The target is MftR C-terminal domain-containing protein, from Actinomycetes; its sequence, numbered from the first residue shown: MQAALRILDAELTAMTAGLAASGDPDSAIAGYRRFGELIDATPSLRAYQSDTMDRFVTVAAELLAERVGLSPGDPEPQIAAAALLGLWRVQFQSLRRHLATTSDPAKLHNEVTTDVRRAARLIENGLTSSWPS

The starting binder is a nanobody, numbered straight along its chain rather than by an antibody scheme: QVQLVESGGGLVRPGGSLRLSCAASGSDFELLTLGWYRQAPGKQRELVARINLFGLIKYADSVKGRFTISRDNAKNAVYLQMNSLKPEDTAVYYCNAGGLFSPGLGYWGQGTQVTVSS

Co-folded model of the target and the binder:
């Protein structure tokens, strides 16, 4: 959980810092909103996303399985890894939603982080109840 | 917060080599997707090479086999080795540090000029 949250926070911080540093915030915001469209239109970006998601699940499942003495192929580390990848989807959807109401980088970061932490607590509570430890 | 500073640009003859460096300051550099982008006058910025935290690398077709991206997390640095340089490689080269799932967004350097001319 902590490693995945650090990766997501580094991503969000980079995105909000890019907004803060932009001399043209409206253009930067438009670029962030159009990022999903760019991925759909660009085969190399789609391949990148797919490969990165596969690697994320593979690495996360290995680390989770090692911590609880299971095999990475076991259903518990597999579903936990997939749930952690789902936090990225929550973060991206939250970012797009809050960009409709604010362009303040600090407010945006705080609101998106709050949404991701709500989702992370739900996953953590479910996983903690299920682990053999 | 991450700050990026490029170096190593300059004037070189066709067929020559240059090595670009990007020094990063700040935390969590190892978690970011690092890349080199370039922009020639009158053209849009384009990807040259990128590398993520898992080591997944992508090159633009125009530079494959000639350029090599690498990262050194201990030194907070990303490098671009450019061999067999051509006049069409002339551009301002920018370092970028983005998120794992959002390459090309986030932090940008100020750029370094590379000129390939006789």
């Amino acid at each position: 959980m902590q490693a995945a949250l650090r990766i997501l926070d580094a991503e969000l911080t980079a995105m909000t810092a890019g907004l803060a540093a932009s001399g043209d915030p409206d253009s930067a915001i438009a670029g962030y909103r159009r990022f999903g469209e760019l991925i759909d239109a660009t085969p190399s970006l789609r391949a990148y996303q797919s490969d990165t998601m596969d690697r994320f699940v593979t690495v996360a499942a290995e680390l989770l399985a090692e911590r609880v003495g299971l095999s990475p192929g076991d259903p518990e580390p597999q579903i936990a890894a997939a749930a952690l990848l789902g936090l990225w989807r929550v973060q991206f959807q939250s970012l797009r939603r809050h960009l409709a109401t604010t362009s303040d980088p600090a407010k945006l970061h705080n609101e998106v982080t709050t949404d991701v932490r709500r989702a992370a607590r739900l996953i953590e509570n479910g996983l903690t109840s299920s682990w053999p430890s | 917060q991450v700050q990026l500073v490029e170096s190593g640009g300059g004037l070189v003859r066709p067929g020559g080599s240059l090595r670009l460096s990007c020094a990063a300051s700040g935390s969590d550099f190892e978690l970011l997707t690092l890349g080199w982008y370039r922009q020639a006058p009158g053209k849009q910025r384009e990807l040259v090479a990128r590398i993520n935290l898992f080591g997944l690398i992508k090159y633009a077709d125009s530079v494959k086999g000639r350029f090599t991206i690498s990262r050194d997390n201990a030194k907070n640095a990303v490098y671009l080795q450019m061999n067999s340089l051509k006049p069409e490689d002339t551009a301002v080269y920018y370092c970028n540090a983005g998120g794992l799932f959002s390459p090309g967004l986030g932090y940008w350097g100020q750029g370094t000029q590379v000129t390939v001319s006789s």

Every structure and every change in binding described here comes from a computational model judging predicted interfaces; nothing has been measured.

## Round 1: D28G and Y107I

The first template is the starting nanobody. In its CDR1, D28 forms a salt bridge with the target's R6. In CDR3, Y107 rests against the target's A14 and A17. Would the variant carrying both D28G and Y107I bind the target weaker than the template, or stronger?

Stronger, most likely: the model ranks it better, and it becomes the new template. G28 merely grazes A10, so the salt bridge is gone, while I107 still covers A14 and A17. Isoleucine's greasy side chain suits those two alanines, but the contacts don't explain why losing the charge pair does no harm. The two mutations also arrive together, so neither can claim the gain.

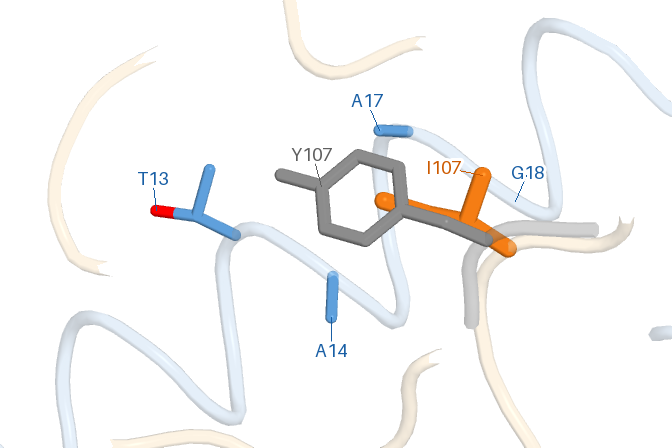
Close-up of Y107I with the target's T13, A14, A17 and G18; the old side chain is gray, the new one orange and the target's residues blue. These views use one predicted model apiece and draw its polar contacts as dashes; the text counts only contacts that most of the models share.

## Round 2: G28L and I107V

G28 in CDR1 now has only a glancing contact with the target's A10, and I107 in CDR3 sits on A14 and A17. Could G28L together with I107V cost the binder some of its grip on the target?

Yes, the grip is predicted to loosen, and by a lot; the template stays. Yet L28 now leans on A10, and V107 keeps both alanines. The listed contacts look no poorer, so they don't account for the drop. One possibility is that leucine is simply too bulky where glycine sat.

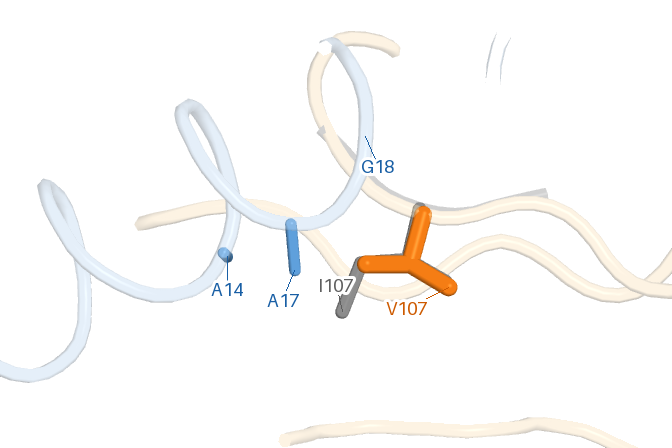
Close-up of I107V with the target's A14, A17 and G18.

## Round 3: F54L and L100F

F54 in CDR2 lies against the target's R55, F56 and V59. L100 in CDR3 touches I7 and T52, and its backbone hydrogen-bonds to Y48. Is the variant with F54L and L100F an improvement over the template for binding the target?

No, it's a big step backward by the model's reckoning, and the template is kept. The model can't place L54 or F100 reliably, so there are no new contacts to read. Position 54 gives up an aromatic ring that had F56 for company, while position 100 takes on a larger one. Either change might hurt, and the pair can't be separated.

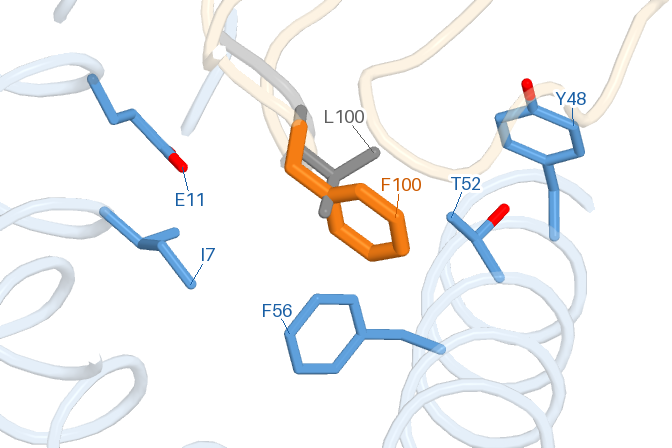
Close-up of L100F with the target's I7, E11, Y48, T52 and F56.

## Round 4: E30D

E30, in CDR1, has no lasting contact with the target in the current template. Would the E30D variant bind the target weaker than the template, or stronger?

Probably neither: the two are predicted to be roughly equal, and the template is unchanged. D30 has no steady contact either, though the binder's L32 picks up the target's A14. Aspartate keeps glutamate's negative charge and is only a little shorter, so a small effect is unsurprising at a position that touches nothing.

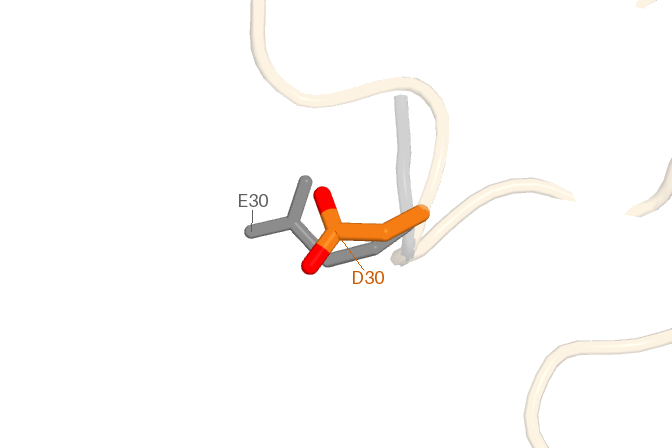
Close-up of E30D, with no target residue close enough to be drawn.

## Round 5: I107V

Here one of the mutations from round 2 is tried alone. I107, in CDR3, covers the target's A14 and A17. Could I107V cost the binder some of its grip on the target?

No, the grip is expected to stay about as before, and the template keeps I107. V107 makes only light contact with A14 and G18. Valine is smaller than isoleucine but just as greasy, which may be why little changes. This also sheds light on round 2: with I107V harmless by itself, suspicion there falls on G28L.

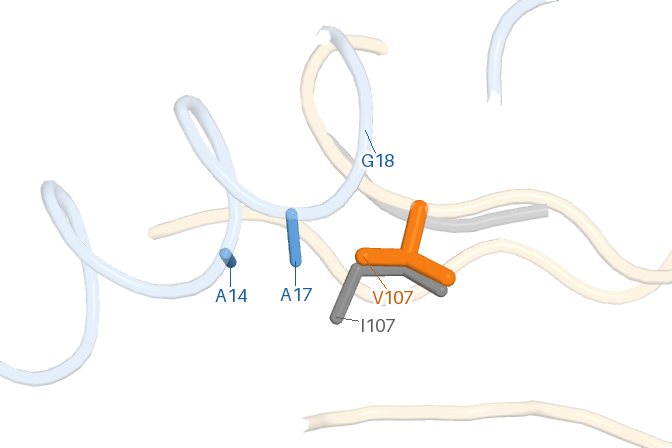
Close-up of I107V with the target's A14, A17 and G18.

## Round 6: G28D and G106R

G28 in CDR1 brushes the target's A10. G106 in CDR3 comes lightly up to A14, M15, G18 and Y32. Is the variant with G28D and G106R an improvement over the template for binding the target?

No, it's predicted to be a large step backward, and the template stands. Neither D28 nor R106 gets a dependable position from the model. D28 was present in the starting design, so it is not ruinous in every setting. Arginine is long and charged, and may have no room beside such small, mostly greasy neighbors. Still, the pair was tested as one.

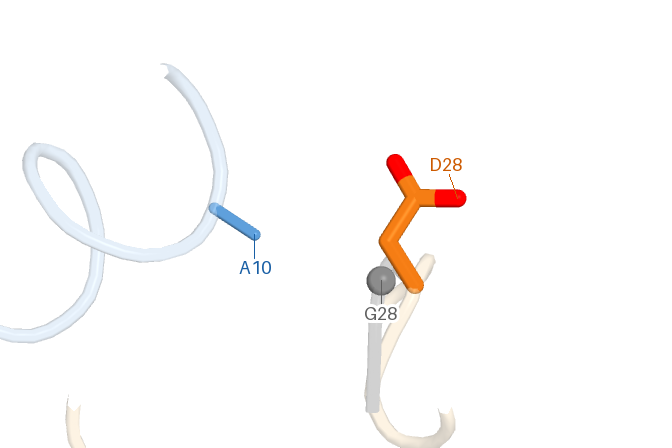
Close-up of G28D, laid onto the earlier design's pose, with the target's A10.

## Round 7: L31F and L105N

L31 in CDR1 nestles against the target's R6, I7 and A10, while L105 in CDR3 lies on Y32 and F35. Would the variant with L31F and L105N bind the target weaker than the template, or stronger?

Weaker, most likely, and by a wide margin; the template remains. The model offers no believable placement for F31 or N105. Asparagine is polar and would sit poorly against the ring of F35, while phenylalanine is bulkier than the leucine it replaces. Which of the two does the damage is left open.

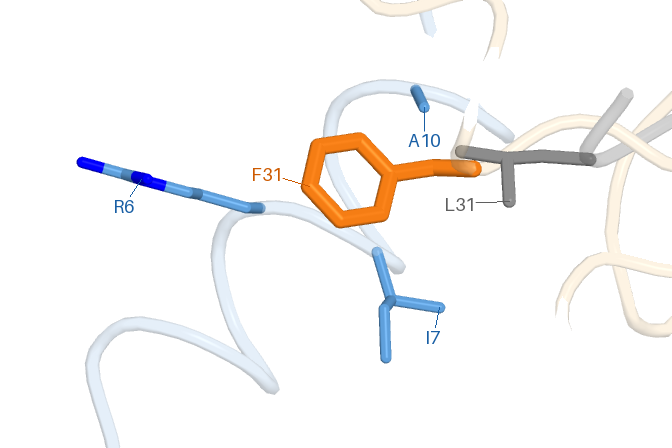
Close-up of L31F with the target's R6, I7 and A10.

## Round 8: L32V

L32, in CDR1, presses on the target's A10. Could L32V, on its own, cost the binder some of its grip on the target?

Yes, the grip is predicted to loosen badly, and the template keeps L32. The model can't settle where V32 goes. Both side chains are greasy, so the likely difference is size: valine is shorter and may not fill the space beside a residue as small as alanine. With only one mutation made, the loss belongs to this position.

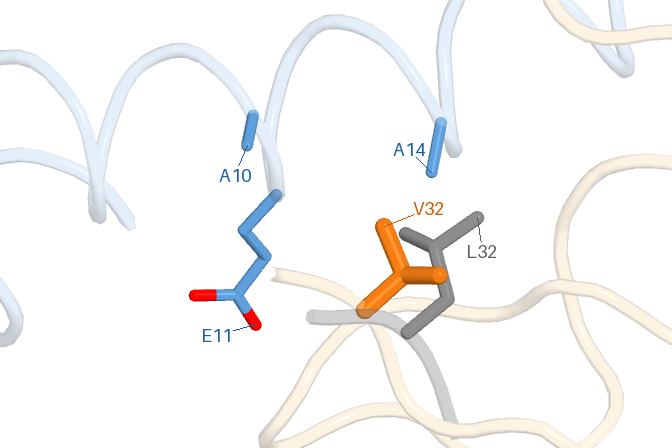
Close-up of L32V with the target's A10, E11 and A14.

## Round 9: R50L

R50, in CDR2, lies along the target's Y48. Is the R50L variant an improvement over the template for binding the target?

Yes, a predicted improvement, and L50 goes into the new template. L50 still rests on Y48. Around it, L32 gains E11 and A14 and the framework residue L47 gains L45, while L100 lets go of I7 and S102 loses its hydrogen bonds to E11. A likely reason is that uncharged leucine suits the ring of Y48 better than arginine, whose charge has no partner among the listed contacts.

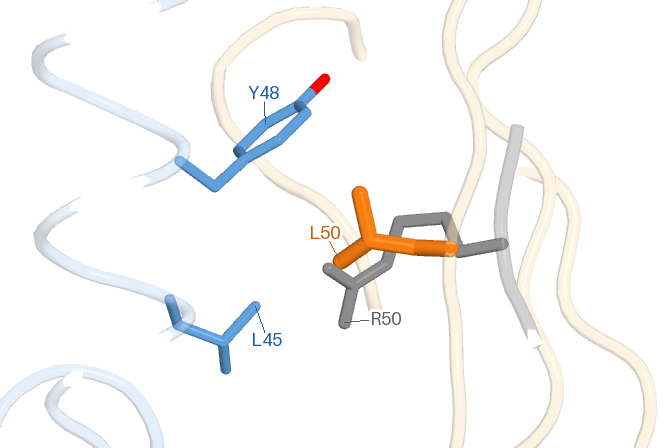
Close-up of R50L with the target's L45 and Y48.

## Round 10: L50R and L53M

L50 in CDR2 sits on the target's Y48, and its neighbor L53 sits on I7. Would the variant with L50R and L53M bind the target weaker than the template, or stronger?

Weaker, most likely, so the template holds. R50 still meets Y48 and M53 still meets I7. L100 regains I7, and the backbones of F101 and S102 hydrogen-bond to E11, but L32 loses E11 and A14, and L47 loses L45. The result agrees with round 9, where trading arginine for leucine at position 50 helped, though L53M may share the blame.

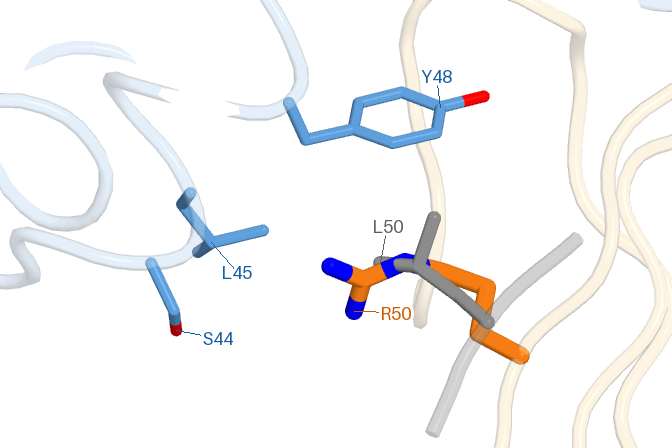
Close-up of L50R with the target's S44, L45 and Y48.

## Round 11: L100V and F101I

In CDR3, L100 touches the target's T52 and W88, with backbone hydrogen bonds to E11 and Y48. F101 reaches T52, M53, F56, L85 and W88, and its backbone bonds to Q49. Could L100V with F101I cost the binder some of its grip on the target?

Yes, the grip is predicted to loosen greatly, and the template stays. V100 keeps W88 and the bond to E11 but loses T52 and the bond to Y48. I101 keeps the bond to Q49 and meets only M53, W88 and F92. Both new side chains are smaller, and isoleucine lacks an aromatic ring, so a less well filled pocket is a fair guess.

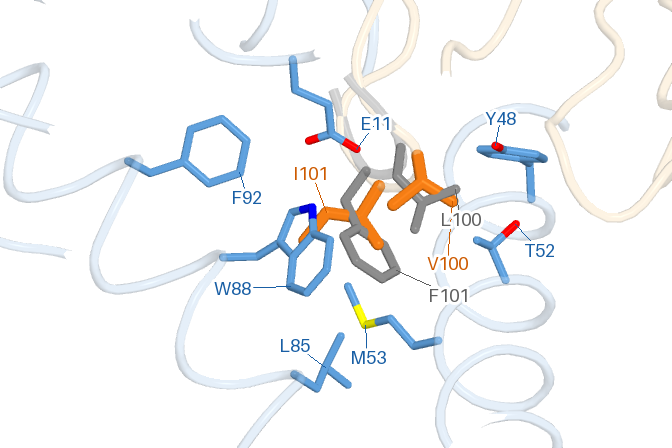
Close-up of F101I and L100V with the target's E11, Y48, T52, M53, L85, W88 and F92.

## Round 12: L34V and I107Y

L34, in CDR1, has no steady contact with the target. I107, in CDR3, covers A14 and A17. Is the variant with L34V and I107Y an improvement over the template for binding the target?

Yes, it's predicted to be better, and it becomes the template. V34 still touches nothing on the target, and Y107 covers the same two alanines. Elsewhere, T33 now rests on Y48, L100 on I7, and the backbone of F101 bonds to E11, while L32 loses E11 and A14 and F54 loses T52. The direct contacts don't explain the gain, and the two mutations share it.

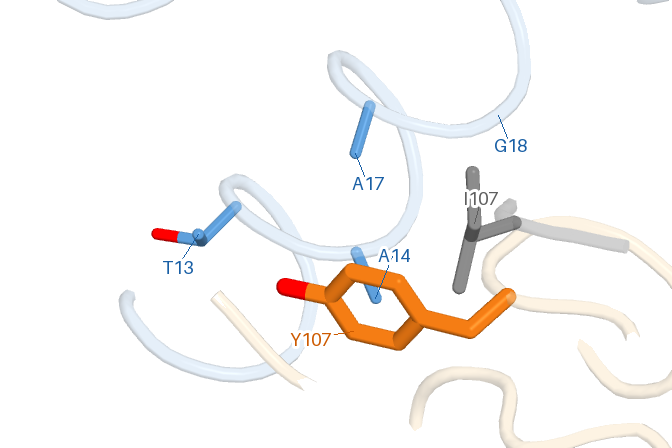
Close-up of I107Y with the target's T13, A14, A17 and G18.

## Round 13: K58F and S102D

K58 in CDR2 forms a salt bridge with the target's D51 and touches A47 and Y48. S102 in CDR3 hydrogen-bonds to E11 and lies near M15, F35 and F92. Would the variant with K58F and S102D bind the target weaker than the template, or stronger?

Weaker, most likely, and the template is retained. F58 finds T42, S44, L45 and Y48 but can't pair with D51. D102 brings a negative charge close to E11, which is negative too, so repulsion is likely. Both changes look costly on charge grounds, and the round doesn't divide the loss between them.

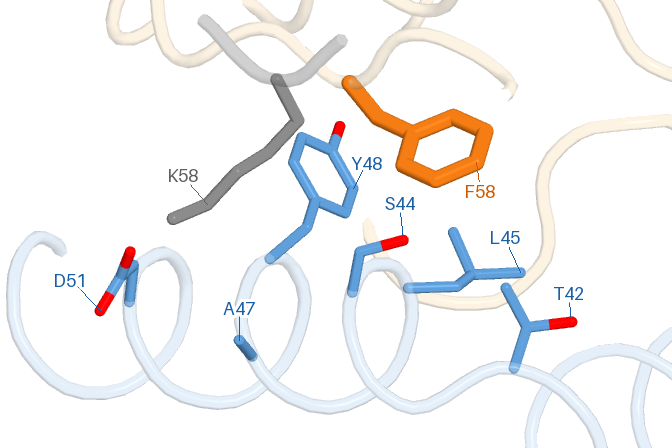
Close-up of K58F with the target's T42, S44, L45, A47, Y48 and D51.

## Round 14: N52H and G106D

N52, in CDR2, hydrogen-bonds to the target's Y48 and T52. G106, in CDR3, skims A14, M15 and G18. Could N52H with G106D cost the binder some of its grip on the target?

Yes, the grip is predicted to weaken severely, and the template is untouched. H52 and D106 both lack a clear position in the model. Histidine is larger than asparagine and may not keep its bonds, and aspartate puts a charge beside small or greasy residues. The pair can't be untangled.

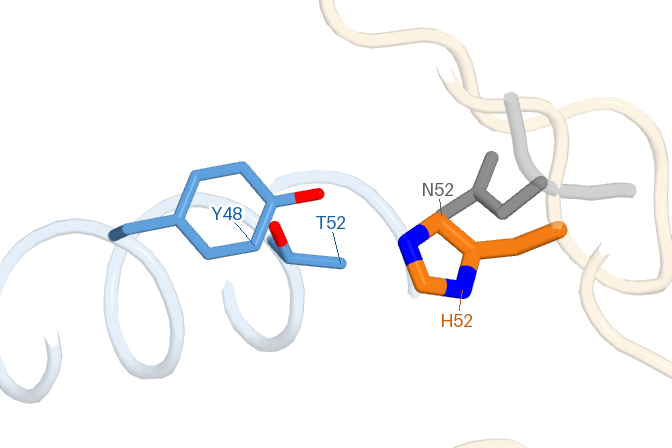
Close-up of N52H with the target's Y48 and T52.

## Round 15: G99S

G99, in CDR3, just reaches the target's E11. Is the G99S variant an improvement over the template for binding the target?

No, it's predicted to be a long step backward, and the template stays. S99 actually gains a hydrogen bond to E11 and contact with M15. Meanwhile K58 loses A47, L100 loses I7, and F101 swaps F92 for F56. The contacts don't settle the matter; serine's extra bulk may disturb the loop.

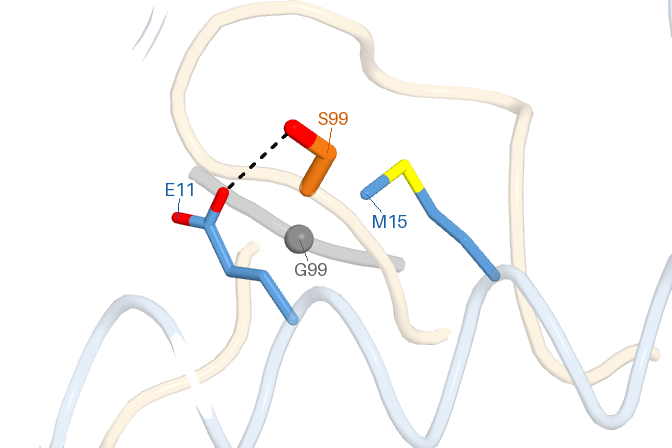
Close-up of G99S with the target's E11 and M15.

## The design that remains

The best design is the template from round 12, predicted to bind far better than the starting nanobody. It differs by G28, V34 and L50; position 107 has gone from tyrosine to isoleucine and back: QVQLVESGGGLVRPGGSLRLSCAASGSGFELLTVGWYRQAPGKQRELVALINLFGLIKYADSVKGRFTISRDNAKNAVYLQMNSLKPEDTAVYYCNAGGLFSPGLGYWGQGTQVTVSS

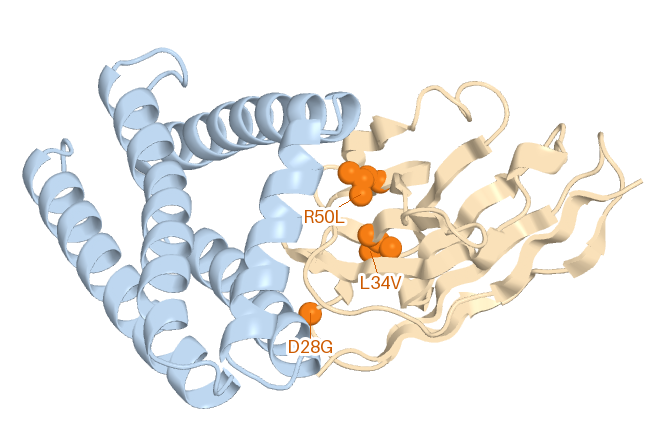
The whole final complex, with the target pale blue, the binder pale orange and the side chains that differ from the start shown as orange spheres.

## What this target wants from a binder

The predictions favor greasy side chains over the target's I7 and A10, where L31, L32 and L53 sit. L32 has the firmest support, since shortening it alone is predicted to be very costly. L100 and F101 fill the area around T52, M53, L85 and W88, and F54 covers R55, F56 and V59. Smaller replacements there fare badly, though only in pairs.

Around Y48, the predictions favor uncharged leucine at 50 and hydrogen-bonding asparagine at 52. K58 appears useful for its salt bridge with D51, and S102 for its hydrogen bonds to E11; a negative charge at 102 is best avoided. L105 seems to need to stay greasy. These last four rest on paired mutations, so they are less certain.

Position 107 is forgiving: tyrosine, isoleucine and valine all appear workable over A14 and A17. Position 30 accepts either acid. Glycine is the safer choice at 99, where serine alone is predicted to do great harm, and probably at 106, where both charged replacements came in failing pairs. At 28, leucine looks like a poor choice, while the case for glycine over aspartate is suggestive only. New contacts are no guarantee either: G99S gains a hydrogen bond and is still predicted to bind far worse.